Our target is the PRD domain of the GlcA/glcB genes antiterminator from Staphylococcus carnosus: LVEIADDNVLQTIIEAMDIITHADRTVVDKDLMVALTDHILFAYKRIKQHQFIKNPFLIETKQLYSESYQIAVSVIEHLNKLLDIEFPEDEIGFIALHIASSKDDLSLH

Our starting binder is a nanobody, numbered sequentially along its chain: EVQLLESGGGEVQPGGSLRLSCAASGFTSSLILMSWYRQAPGKQREWVSTIFKVGIAIYAESVKGRFTISRDNAKNTLYLQMSSLRAEDTAVYYCATLDLDKIARRGRDFYYWGQGTLVTVKP

Folding the sequences together gives this model.
Amino acid sequence: LVEIADDNVLQTIIEAMDIITHADRTVVDKDLMVALTDHILFAYKRIKQHQFIKNPFLIETKQLYSESYQIAVSVIEHLNKLLDIEFPEDEIGFIALHIASSKDDLSLH
Amino acid sequence: EVQLLESGGGEVQPGGSLRLSCAASGFTSSLILMSWYRQAPGKQREWVSTIFKVGIAIYAESVKGRFTISRDNAKNTLYLQMSSLRAEDTAVYYCATLDLDKIARRGRDFYYWGQGTLVTVKP
């Protein structure tokens, strides 16, 4: 478990989630919010443990889902400042795929 | 609850054609990409092709020009049109799509997998 209080990290992630909903006007359901928060928390833990992952979809994500990628960058810049970390681009790309999945879902009416 | 169900496998002569289908159900979010993989007996599973929801497709060199991946976004159905089949194409073919929860927790092994459909190209 992360040495800093889970409540502080969780609160910071919740604050960053407001950026996503405000910037993109995406309808955020409960399941997506939980999944994205969980994702960011696990990515934070990987970074604190110096675990570096590979994202085989990074190039395509940046090219095909550039708007979602930029939203992810905005969220992560906020988190980097508040948590004193630096998310690698491979992690940002996976976060962007979560955002793109939410944005691209025309069948959820 | 989520399901990927492949169909369309069977036996075919060399040079023949088959069309595989994969029906996706139970997913609550967009299927940003879908892929075909295959596994011949005694070998590791290998990537065949990926198609993104926007319609861009990429292929393994071994199938380029012979296989065509496509998808019907309204039906959440993935297809693989295989032609000019060869004996080395004999394998179980698997449908796959992203498992965002696995990506979050592990950063690898990031797919939901179907059960597979067998393609046999007779020698």

Every structure and outcome here comes from comparing computed models of the complex, and none is measured.

The first candidate is A104→P + R105→P, in CDR3. With both in place, the binder is predicted to underperform the starting design. Originally, A104 rests against target H39 and makes a backbone hydrogen bond to target R46, while R105 forms a salt bridge with target D38 and leans on target F42. With the prolines, the model cannot place the binder reliably. They may distort the loop, though we cannot blame either one alone.

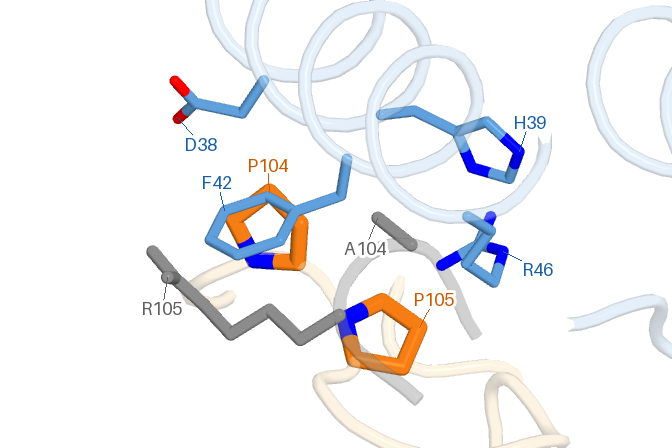
Here is A104→P + R105→P beside target D38, H39, F42 and R46, with old side chains gray, new ones orange and target residues blue. Here and below, any dashes link polar atoms that lie close in one sampled model; the text counts only contacts that most of the models share.

If we make G107→P instead, binding is expected to be comparable, so the start remains the incumbent, our best design so far. This CDR3 glycine only grazes target R46 and I53, and proline settles against both. Elsewhere, binder I103 gains target H39, but binder S30 loses target D104 and D105. The gains and losses may simply cancel.

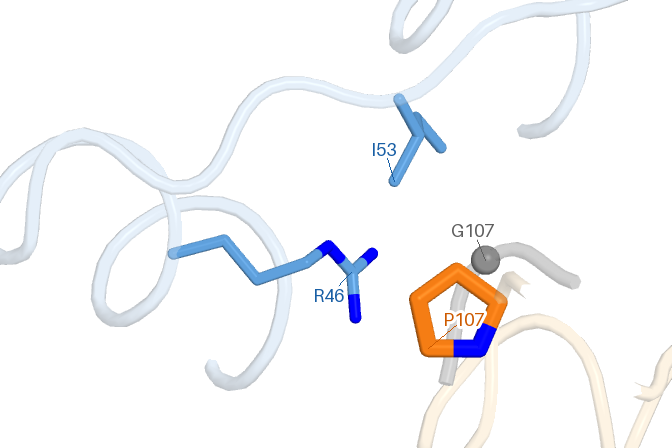
G107→P is shown with target R46 and I53.

Next is L100→S, also in CDR3. Honestly, in the prediction this mutant looks like a wash, and we keep leucine. Both side chains touch target H98, so that contact apparently needs little bulk. New backbone hydrogen bonds, from binder S29 to target D105 and binder I32 to target Y65, bring no net benefit.

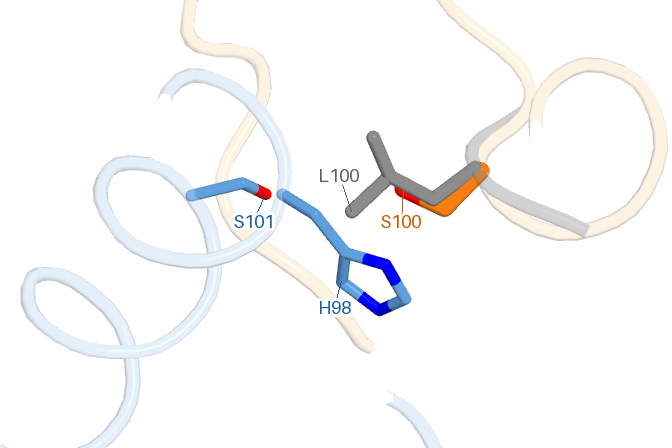
L100→S appears beside target H98 and S101.

Now F52→E, in CDR2: by the model, probably a worse binder. The phenylalanine lies against target E60, L64 and Y65, and with glutamate no dependable pose emerges. Plausibly, we have stripped an aromatic ring from a largely nonpolar patch and put one negative charge beside another.

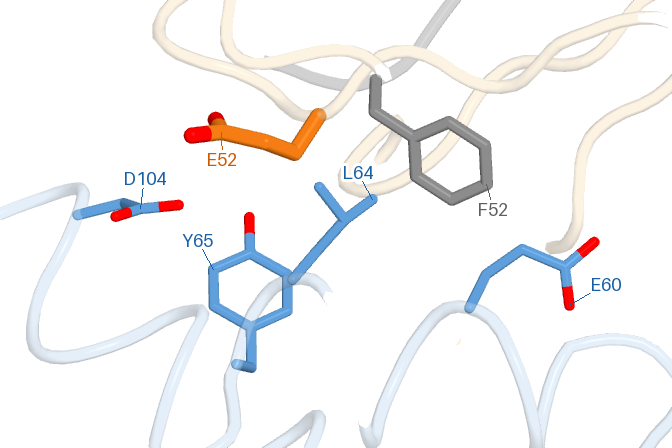
Target E60, L64, Y65 and D104 are drawn around F52→E.

The I103→V change, in CDR3, is predicted to help binding, and it gives us a new incumbent. Isoleucine sits against target F94, and so does valine, which is one carbon smaller. Perhaps it fits the ring more comfortably, but the contacts alone do not explain the gain.

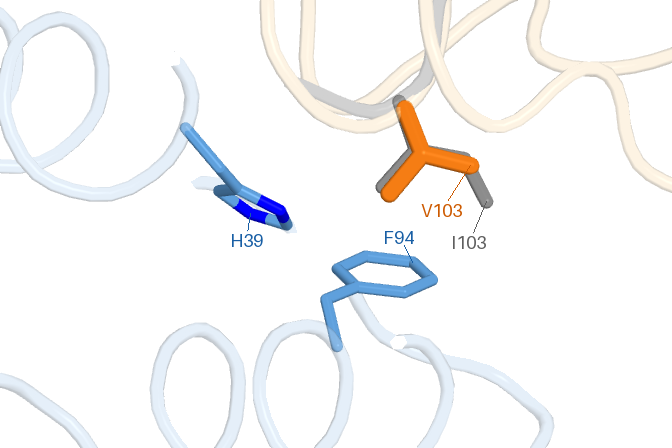
Here we see I103→V with target H39 and F94.

On that background, the G107→M variant probably binds worse, according to the model. Glycine skims the target, whereas methionine presses on target R46, Q51 and I53. Some distant contacts form too, but binder I32 loses target Y65 and A100, and binder V54 loses target L64. Since compact proline was tolerated, the long side chain may be shifting the whole binder. Glycine stays.

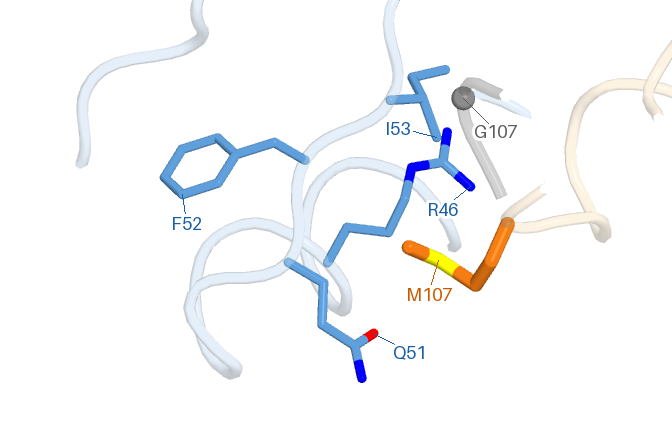
G107→M is shown with target R46, Q51, F52 and I53, the old binder overlaid on the new pose.

With R105→M in place, the modelled binder appears to match the incumbent, which we retain. The salt bridge to target D38 disappears, yet methionine preserves the contact with target F42 and the backbone hydrogen bond to target R46. This suggests that arginine's charge matters less here than its backbone and hydrocarbon stem.

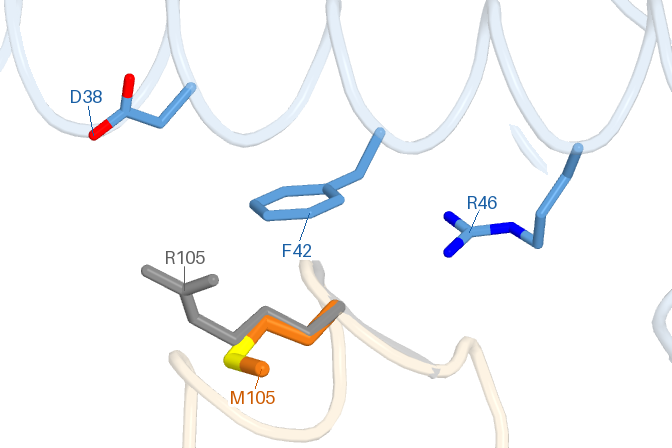
R105→M appears with target D38, F42 and R46.

If we make I32→Y, in CDR1, binding is expected to be far poorer. Isoleucine nestles among target Y65, L97, A100 and S101. With tyrosine, the model finds no convincing arrangement of the complex, most likely because the space is too tight for a large, rigid ring.

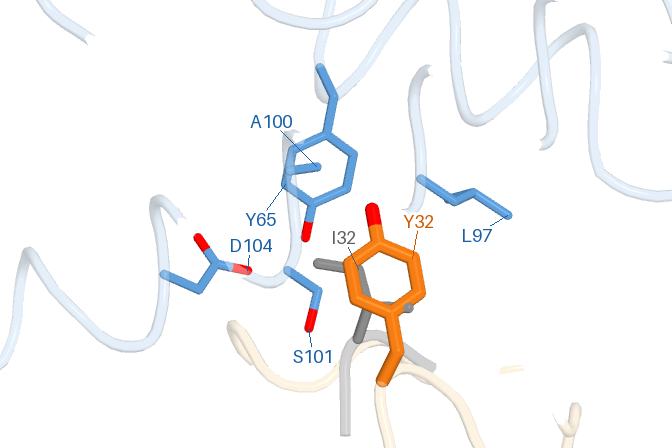
I32→Y is drawn among target Y65, L97, A100, S101 and D104.

Take a pair in CDR2, K53→S + I56→T. Frankly, this mutant looks like a large improvement in predicted binding, and both substitutions join V103 in the incumbent. Lysine merely rests against target D104. Serine hydrogen-bonds to that aspartate, and to target Y65 through both side chain and backbone. Threonine keeps isoleucine's contact with target L64, and binder F52 picks up target Y65. The new hydrogen bonds are an attractive explanation, since a short hydroxyl side chain gives up little freedom to make them, but no candidate separates the two substitutions.

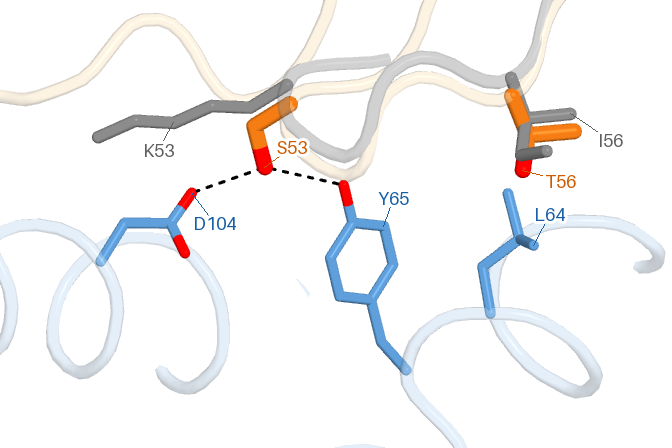
Here is K53→S + I56→T with target L64, Y65 and D104.

Back in CDR3, R106→E: by the model, probably a better binder, and we carry it forward. Arginine only brushes target R46 and I53, and glutamate only brushes R46. Nearby, binder L98 gains target F57 and binder D109 gains target P56, while binder F110 lets go of target P56 and F94. Reversing a positive charge near the target's arginine may relieve repulsion, although the rearranged loop contacts could matter as much.

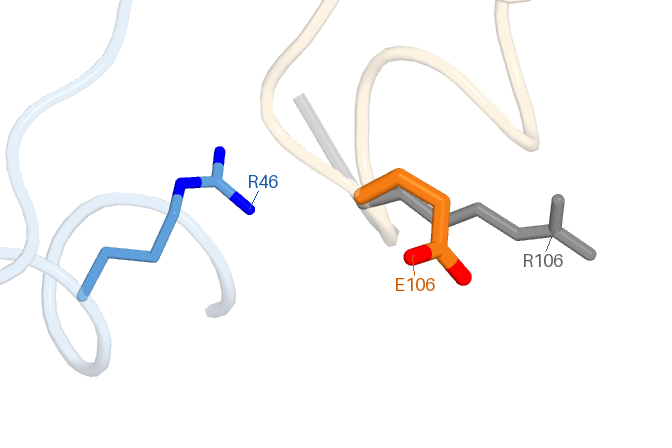
R106→E is shown beside target R46.

The D109→T change, in the same loop, hurts computed binding, so aspartate stays. Threonine keeps the contact with target P56 and adds target F94. However, binder R105 loses its backbone hydrogen bond to target R46, and binder Y111 comes off target F57. The local gain seems to cost the rest of the loop too much.

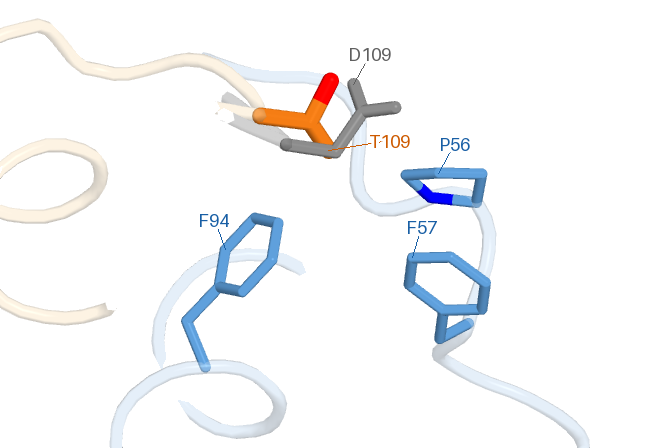
D109→T appears with target P56, F57 and F94.

The G107→D variant is expected to bind worse than the incumbent. Glycine's glancing contacts with target R46, I53, K54 and F94 give way to an aspartate with no stable partner. Binder S30 gains hydrogen bonds, but binder R105 loses its backbone bond to target R46, and binder D109 leaves target P56. Another acid between binder E106 and D109 may unsettle the loop.

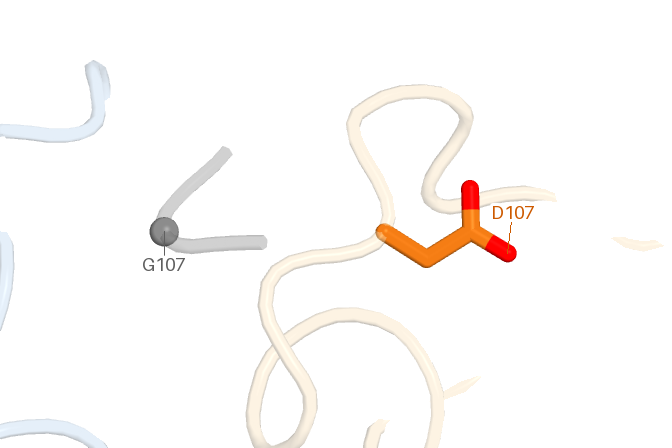
G107→D is shown with the old binder overlaid on the new pose and no target residue near enough to draw.

With S30→V in place, in CDR1, the binder is predicted to fall far below the incumbent. Serine hydrogen-bonds to target D104 and, through the backbone, to target S101 and D105. Valine keeps the backbone bonds and reaches target L108, but has no hydroxyl for D104. Farther away, some contacts form, while binder F52 and L98 lose target F57 and binder R105 loses its bond to target R46. Extra nonpolar contact apparently cannot replace the polar one.

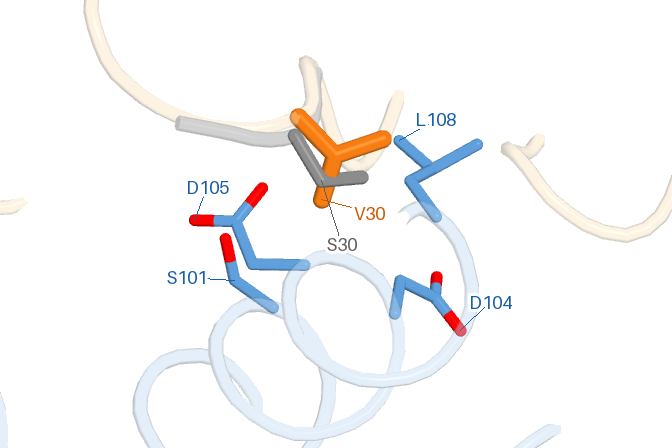
S30→V is drawn with target S101, D104, D105 and L108.

If we make S30→I, modelled binding is likely to be poorer than the incumbent's. Isoleucine touches only target S101 and makes none of serine's hydrogen bonds. Binder L100 also loses target L97, and binder Y111 loses target F57. Trading a hydroxyl for branched bulk could account for both results at this position, though the contacts do not explain why valine suffers more.

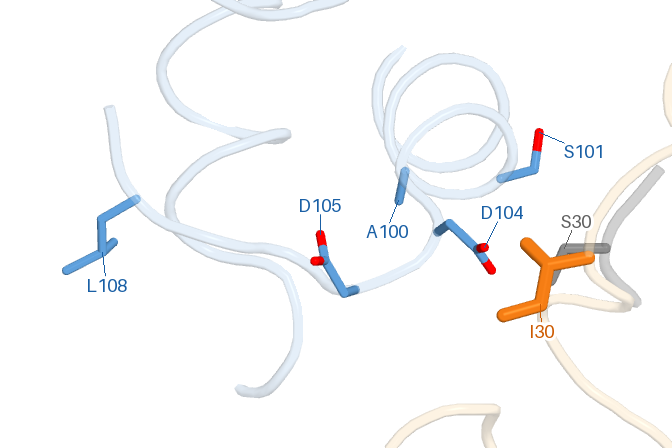
S30→I appears with target A100, S101, D104, D105 and L108.

So the best design overall carries K53→S + I56→T + I103→V + R106→E, and is predicted to bind far better than the start: EVQLLESGGGEVQPGGSLRLSCAASGFTSSLILMSWYRQAPGKQREWVSTIFSVGTAIYAESVKGRFTISRDNAKNTLYLQMSSLRAEDTAVYYCATLDLDKVAREGRDFYYWGQGTLVTVKP

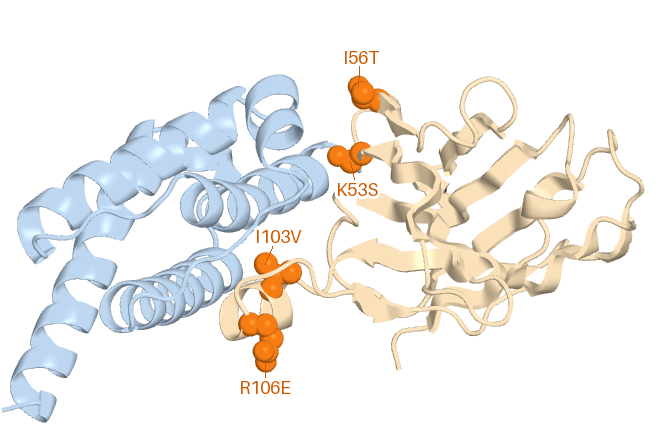
This is the whole final complex, with the target pale blue, the binder pale orange and the side chains that differ from the start as orange spheres.

What does this target want from a binder? The predictions favor small hydroxyl side chains facing target D104: serine at binder position 30, and serine at 53, tested only alongside threonine at 56. Beside them, they favor nonpolar residues of suitable size, with binder I32 against target Y65, L97 and A100, and the ring of binder F52 against target F57, E60, L64 and Y65. Binder L33, L98 and Y111 also gather on target F57.

In CDR3, they favor valine at 103 against target F94, backbone hydrogen bonds from 104 and 105 to target R46, glutamate at 106 and aspartate at 109. There seems to be latitude for serine at 100, methionine at 105 and proline at 107.

The predictions disfavor branched nonpolar residues at binder position 30, tyrosine at 32, glutamate at 52, paired prolines at 104 and 105, methionine or aspartate at 107, and threonine at 109. Several of those substitutions add a local contact while others vanish, so judge each one by the whole interface.